Substitutions in a minibinder against a Psychroflexus rhodanese domain-containing protein

The target is a rhodanese domain-containing protein from Psychroflexus.

Target sequence: MEILKNKILKPFVNISIASFLLVSCNFGNSQIEIVTSDEMEYLILADSVQLIDVRSFEDFQNKHIKGAQSIVFDSDFEENIQLLDKTKPVAVYCRTGRRSKECSQILKDQGFTKIYELKGGLEKWEYQDLLIESNTDVEN

Starting binder: SAEILAQLDMYARKKAQAHADFMALRAEIKQARRQGRITEQEEEELLRFLLDAYYDYQMQASRVMERLREQLAQQ

All structures and effects on binding described here are computed predictions, not laboratory measurements.

1. Ala18Val + Asp21Tyr + Tyr55Thr. In the binder's first helix, Ala18 touches target Phe12 and Asp21 touches target Pro11 and Phe12; in its second, Tyr55 lies against target Glu39 and Tyr42. Predicted binding is weaker, so the starting design remains the current lead. The variant cannot be placed reliably on the target, leaving its contacts unknown. Losing the ring at 55 may matter, but the three effects cannot be separated.

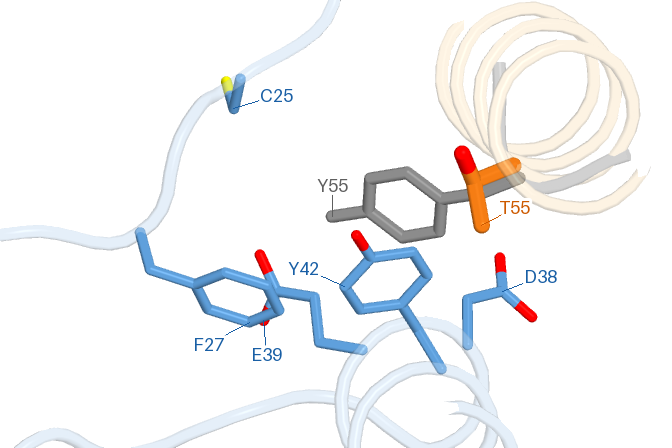
Tyr55Thr overlaid on the earlier pose near target Glu39 and Tyr42, with the old side chain gray, the new one orange and target residues blue. Throughout, dashed lines are the polar contacts of just the one model drawn; the text goes by what most predictions agree on, which may be fewer bonds.

2. Ala18Phe + Glu28Trp + Val64Gln. Ala18 meets target Phe12, Glu28 rests on target Leu4 and forms a salt bridge with target Lys7, and Val64 has no lasting partner. Predicted binding is about the same, and the variant is dropped. Its placement is uncertain too, so contacts cannot explain the result.

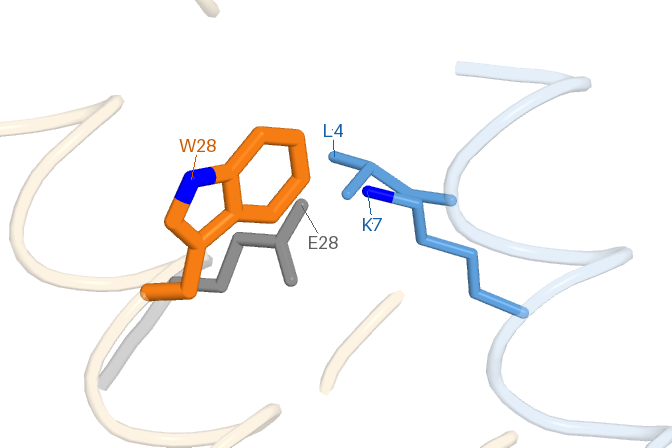
Glu28Trp overlaid on the earlier pose, beside target Leu4 and Lys7.

3. Met23Tyr. This first-helix methionine only grazes target Asp129. The modelled interface improves, making this variant the current lead. Tyr23 lightly brushes target Leu45, Asp129 and Leu130. A ring with a hydroxyl may suit this partly greasy, partly acidic patch, though such faint contacts explain little.

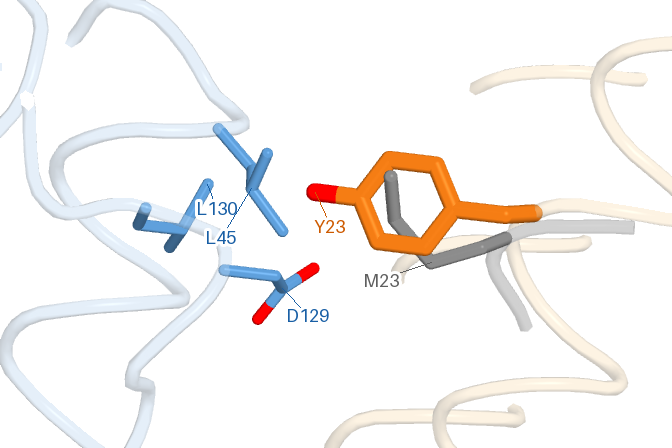
Met23Tyr with target Leu45, Asp129 and Leu130.

4. Leu46Phe. Leu46, in the second helix, sits against Met1, Leu4 and Lys5 at the target's N-terminus. Predicted binding hardly moves, so leucine stays. Phe46 keeps those neighbours and adds target Ile8, while binder Leu25 reaches target Pro11 and binder Ile29 reaches target Ile8. Leucine apparently covers this hydrophobic surface well enough already.

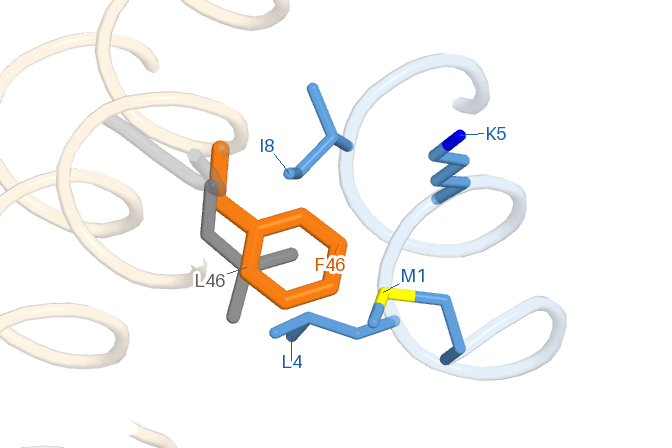
Leu46Phe among target Met1, Leu4, Lys5 and Ile8.

5. His19Ile. His19, in the first helix, hydrogen-bonds to target Glu41 and Asp129 and leans on target Tyr127. Predicted binding is much stronger, and the variant becomes the current lead. Ile19 gives up both bonds but still touches target Tyr127 and Asp129. Binder Tyr23 now hydrogen-bonds to that aspartate, and binder Tyr55 gains target Cys25 and Asp38. The benefit may come from this resettling, with histidine's bonds worth less than they appear.

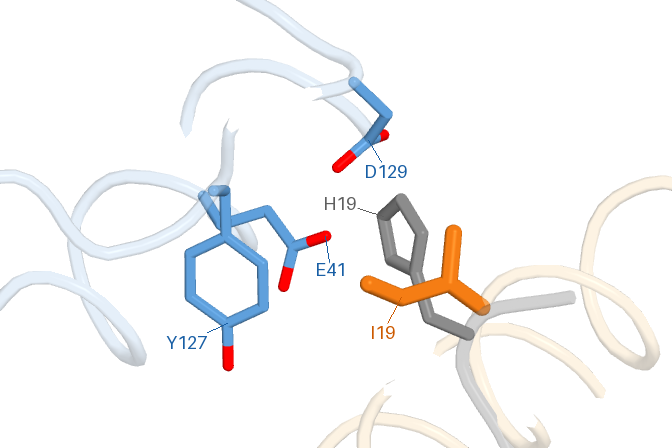
His19Ile with target Glu41, Tyr127 and Asp129.

6. Ile19Arg + Leu50Asn + Gln58Met. Ile19 contacts target Tyr127 and Asp129; in the second helix, Leu50 covers target Ile8 and Phe12, and Gln58 skims target Asp38 and Tyr127. The modelled interface improves, and all three are carried forward. Arg19 forms salt bridges with target Glu41 and Asp129 while staying against Tyr127, and binder Tyr23 moves its hydrogen bond to Glu41. Asn50 retains only target Ile8, and Met58 remains peripheral. Arginine's charge suits the acidic pair, though this variant alone cannot assign the credit.

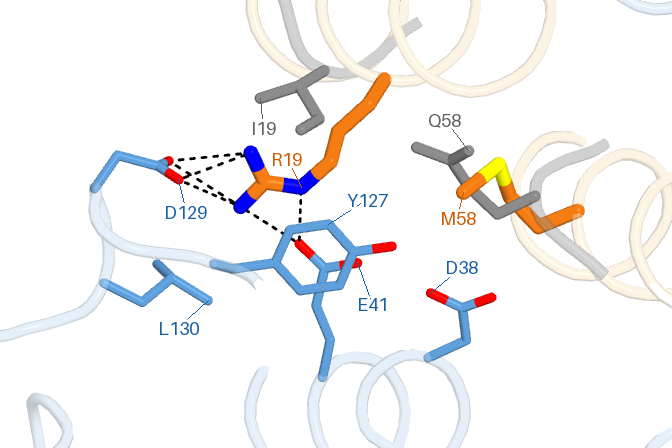
Ile19Arg and Gln58Met near target Asp38, Glu41, Tyr127 and Asp129.

7. Glu28Arg. The first-helix glutamate touches target Leu4 and pairs with target Lys7. There is no real change in predicted binding, and Glu28 stays. Arg28 finds no stable partner, and binder Asp21, Leu25 and Glu42 each lose a contact. Since reversing the charge is tolerated, this salt bridge probably contributes little.

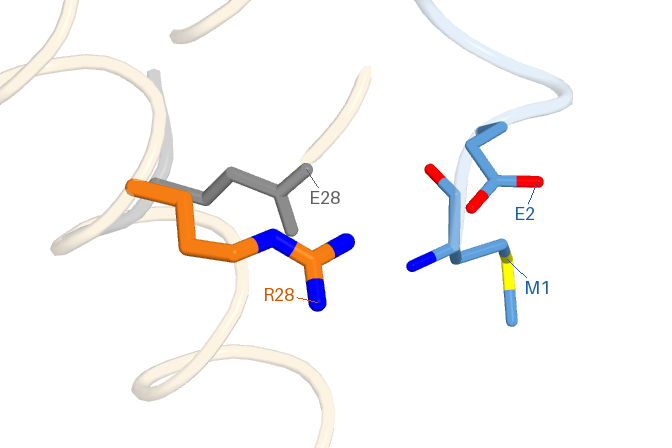
Glu28Arg near target Met1 and Glu2, with the old binder overlaid on the new pose.

8. Asp21Tyr + Tyr23Asn + Asp56Tyr. Asp21 touches target Pro11, Tyr23 hydrogen-bonds to target Glu41, and Asp56 in the second helix meets target Val23. The modelled interface deteriorates sharply, and the variant is discarded. Tyr21 adds a hydrogen bond to the backbone of target Lys7, and Tyr56 spreads over target Phe12, Phe20 and Val23. However, Asn23 loses the bond to Glu41, and binder Phe22, Tyr54 and Tyr57 each lose a hydrophobic partner. The new rings may disturb existing packing, or the loss of Tyr23 may dominate.

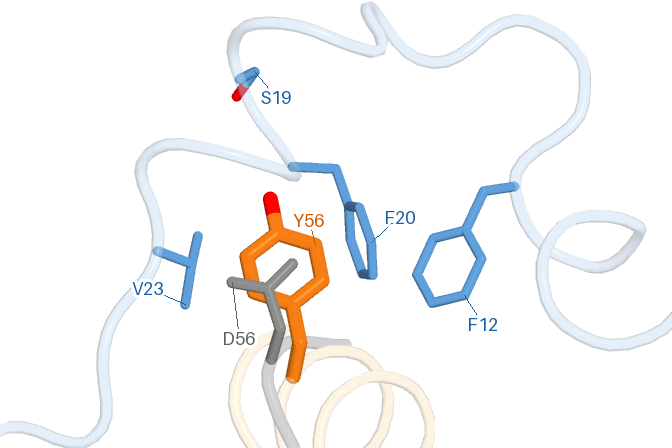
Asp56Tyr with target Phe12, Ser19, Phe20 and Val23.

9. Asp21Arg + Leu51Glu + Ala53Leu. Asp21 sits by target Pro11; in the second helix, Leu51 nestles against target Tyr42, Leu45 and Ala46, and Ala53 faces target Phe12. Predicted binding is far weaker, so none is kept. No dependable pose emerges. Burying a charge at 51 or crowding the space at 53 are plausible causes, neither tested alone.

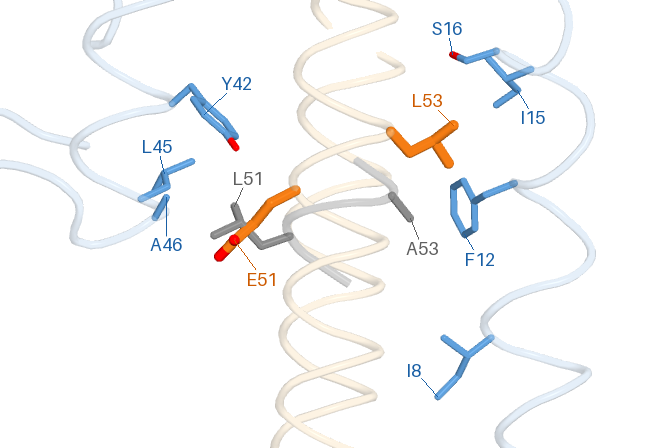
Leu51Glu and Ala53Leu with target residues including Phe12, Tyr42, Leu45 and Ala46.

10. Phe49Glu. This second-helix ring lies across target Lys5, Ile8 and Leu9. The modelled interface is about as good as before, and the current lead stands. Glu49 trades that packing for a salt bridge with target Lys5. The site offers both nonpolar surface and a positive charge, so the two options may roughly balance.

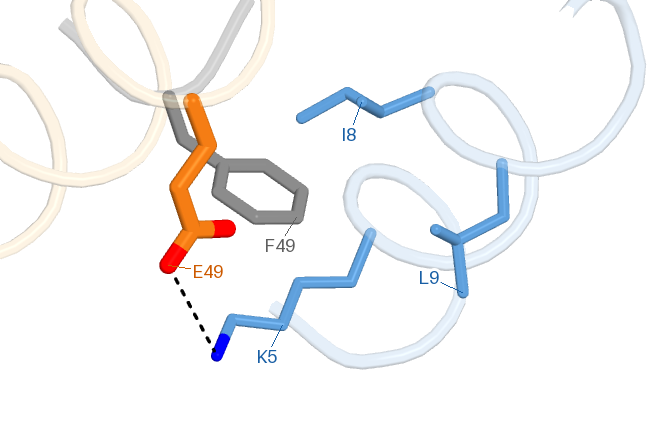
Phe49Glu beside target Lys5, Ile8 and Leu9.

11. Arg19Ile. Arg19 bridges target Glu41 and Asp129 and lies against target Tyr127. Predicted binding is weaker with this reversal, so arginine stays. Ile19 touches Tyr127 and Asp129 without any salt bridge, and binder Tyr23 switches back from Glu41 to Asp129. Because Asn50 and Met58 are unchanged, this isolates a benefit from arginine, probably its pairing with both acids.

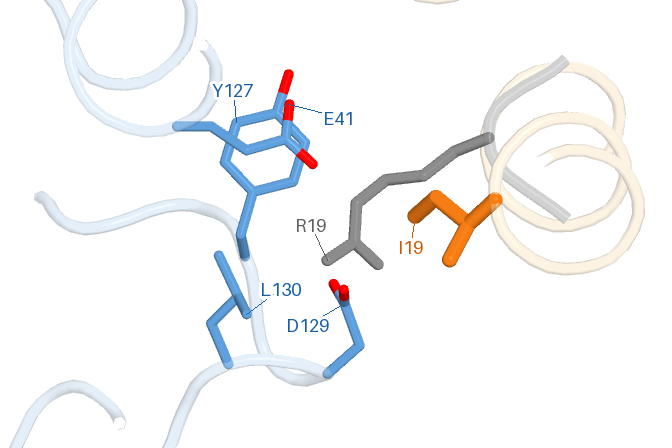
Arg19Ile with target Glu41, Tyr127, Asp129 and Leu130.

12. Glu45Lys + Tyr55Phe. Both sit in the second helix, where Glu45 hardly reaches target Met1 and Tyr55 contacts target Phe27, Glu39 and Tyr42. Predicted binding is stronger, and this becomes the current lead. Lys45 has no consistent partner. Phe55 keeps the tyrosine's neighbours and adds target Val23 and Asn26, and binder Met59 also reaches Asn26. Removing the hydroxyl may let the ring settle more snugly, although a contribution from Lys45 cannot be excluded.

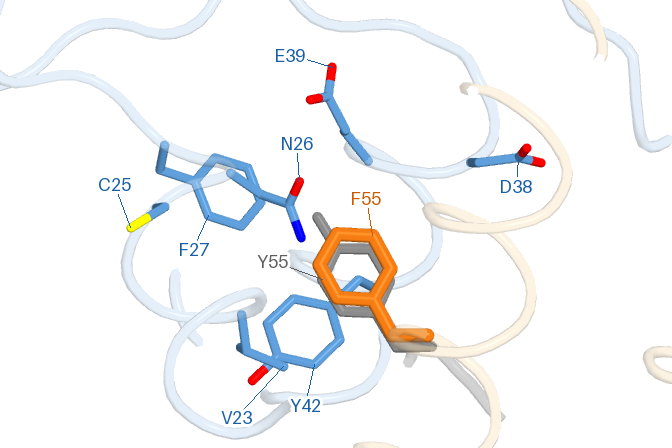
Tyr55Phe among target Val23, Asn26, Phe27, Glu39 and Tyr42.

13. Glu28Asp. Glu28 lies against target Lys7 and pairs with its charge. Predicted binding is essentially unchanged, and glutamate is retained. The shorter Asp28 still makes the salt bridge, while binder Phe49 slips off target Leu9. As with arginine, position 28 looks permissive.

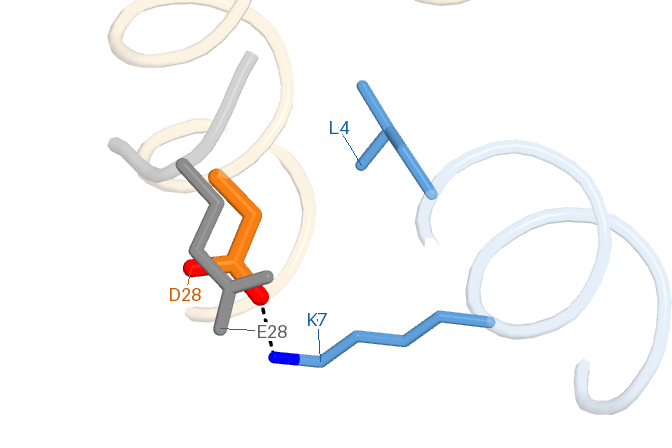
Glu28Asp next to target Leu4 and Lys7.

14. Phe55Leu. Phe55 is surrounded by target Val23, Asn26, Phe27, Glu39 and Tyr42. The modelled interface deteriorates markedly, so phenylalanine stays. Leu55 holds target Glu39 and Tyr42 and adds Asp38, but misses the other three; binder Met59 loses target Asn26 and Asp38. Hydrophobicity alone seems insufficient without the reach of a flat ring.

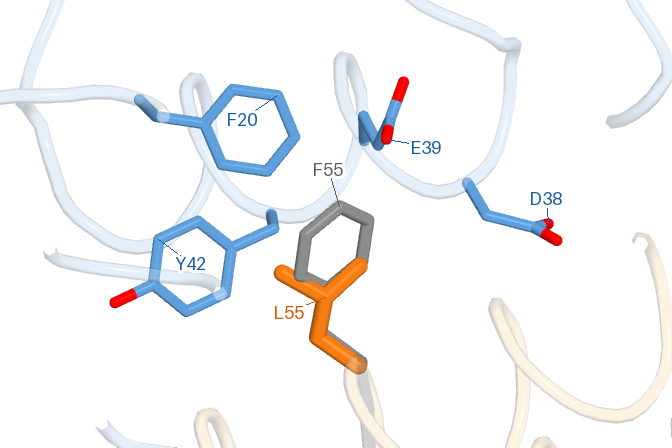
Phe55Leu near target Phe20, Asp38, Glu39 and Tyr42, with the old binder overlaid on the new pose.

15. Tyr23Arg + Asn50Phe. Tyr23 hydrogen-bonds to target Glu41, while Asn50 makes only glancing contact with target Ile8 and Phe12. Predicted binding is much weaker, and both are rejected. Arg23 forms a salt bridge with target Asp129, and Phe50 covers target Ile8, Leu9 and Phe12. Yet binder Leu46 and Phe49 lose target Ile8, and binder Leu25 loses target Lys7. Phe50 may displace its neighbours, or Arg23 may compete with binder Arg19 for the aspartate.

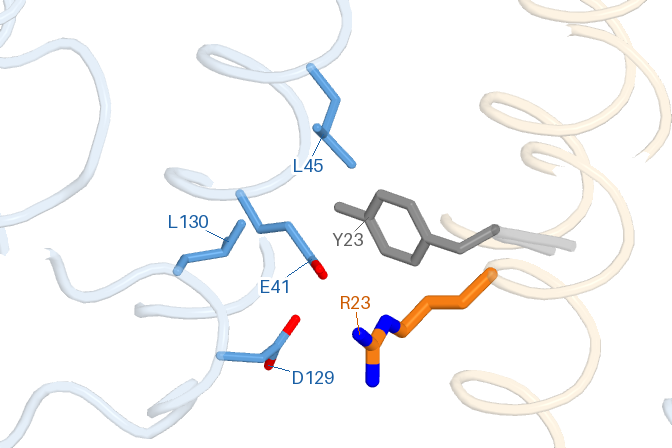
Tyr23Arg with target Glu41, Leu45, Asp129 and Leu130.

16. Phe55Ser. The ring in the current lead spans from target Val23, Asn26 and Phe27 to target Glu39 and Tyr42. Predicted binding becomes far weaker, and the variant is set aside. Ser55 touches only Tyr42. A small polar side chain probably leaves the pocket mostly empty, and new contacts by binder Ala18, Glu28 and Phe49 do not compensate.

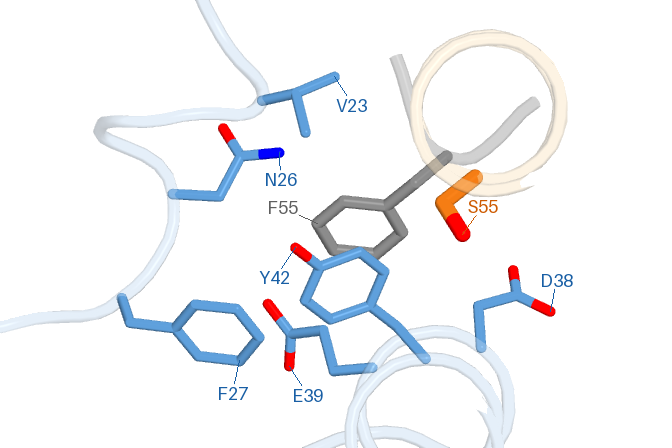
Phe55Ser with target Val23, Asn26, Phe27, Glu39 and Tyr42.

17. Arg19Lys. Arg19 pairs with both target Glu41 and Asp129, alongside target Tyr127. The modelled interface deteriorates greatly, so Arg19 remains. Lys19 keeps Tyr127 and the bridge to Asp129 but loses Glu41, and binder Phe55 and Met59 lose target Asn26. Arginine's broad guanidinium group can presumably span two acids where lysine's amine cannot. That alone does not explain the size of the drop, since uncharged isoleucine cost less in an earlier background.

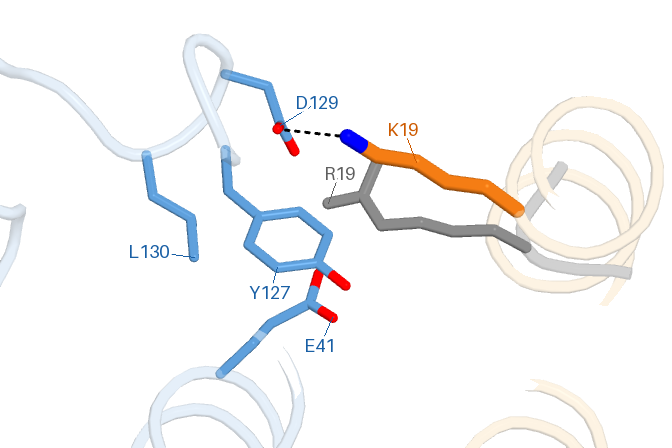
Arg19Lys near target Glu41, Tyr127, Asp129 and Leu130.

18. Asp52Ser + Phe55Gln. Asp52, in the second helix, hydrogen-bonds to target Tyr42, which also lines the pocket around Phe55. Predicted binding is much weaker, and the current lead is unchanged. Ser52 makes no lasting contact, Gln55 retains only Tyr42, and binder Asp56 and Met59 lose partners too. The other replacements at 55 suggest that losing the ring could suffice, leaving the value of Asp52 unresolved.

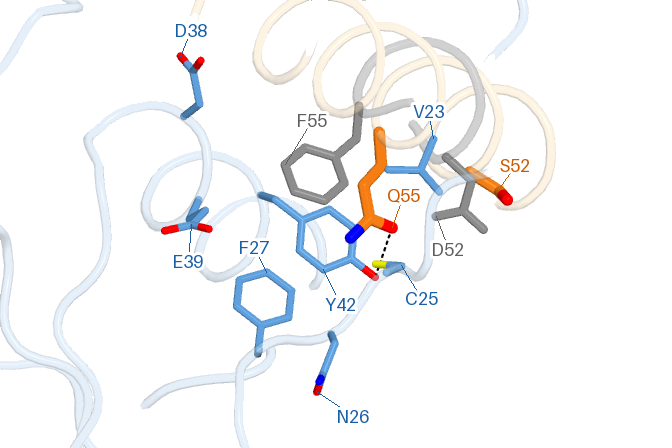
Asp52Ser and Phe55Gln with target residues including Val23, Phe27, Glu39 and Tyr42.

19. Phe22Trp + Ala32Leu + Phe55Tyr. In the first helix, Phe22 rests on target Leu45 and Ala32 just brushes target Leu4; Phe55 occupies its pocket between target Phe27 and Tyr42. The modelled interface deteriorates, and the variant is not adopted. Trp22 still meets Leu45 and Leu32 has no regular partner, while Tyr55 loses target Val23, Asn26 and Phe27. This fits the hydroxyl being unfavorable, though the other substitutions may share responsibility.

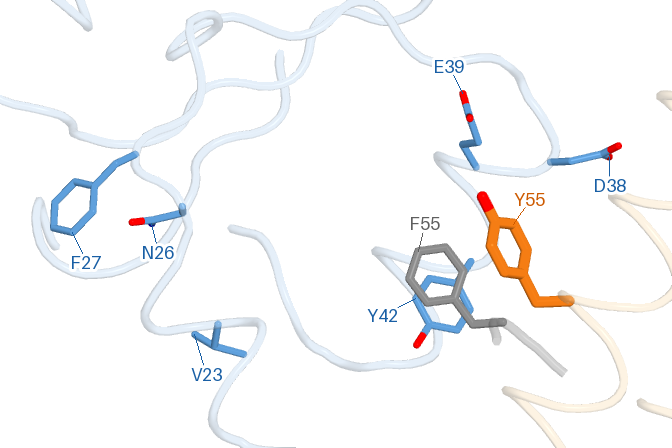
Phe55Tyr among target Val23, Asn26, Phe27, Glu39 and Tyr42.

The best design overall is variant 12, which carries His19Arg + Met23Tyr + Glu45Lys + Leu50Asn + Tyr55Phe + Gln58Met. Its predicted binding is much stronger than the starting design's, and its interface is modelled with confidence.

Final binder: SAEILAQLDMYARKKAQARADFYALRAEIKQARRQGRITEQEEEKLLRFNLDAYFDYMMQASRVMERLREQLAQQ

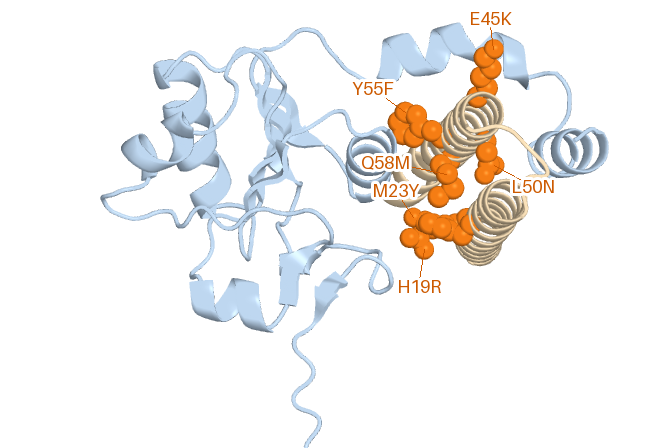
The final complex, with the target pale blue, the binder pale orange and side chains that differ from the start as orange spheres.

Against this target, the predictions favor arginine at binder position 19, spanning target Glu41 and Asp129, with tyrosine at 23 bonding to Glu41. They also favor phenylalanine at 55, between target Val23, Asn26, Phe27, Glu39 and Tyr42. Lysine at 19 and leucine or serine at 55 each weaken predicted binding greatly, so similar charge or hydrophobicity is no guarantee.

Around these anchors, the best design keeps nonpolar binder Phe22 and Leu51 against target Leu45, small Ala53 against target Phe12, and Asp52 bonded to target Tyr42, although none was tested alone. Binder positions 28, 46 and 49, facing the target's N-terminal residues, tolerate the single substitutions tried without improving. The predictions discourage adding bulky side chains around target Ile8 and Phe12 merely to gain contacts, since the combinations doing so bring no benefit and sometimes cost existing packing.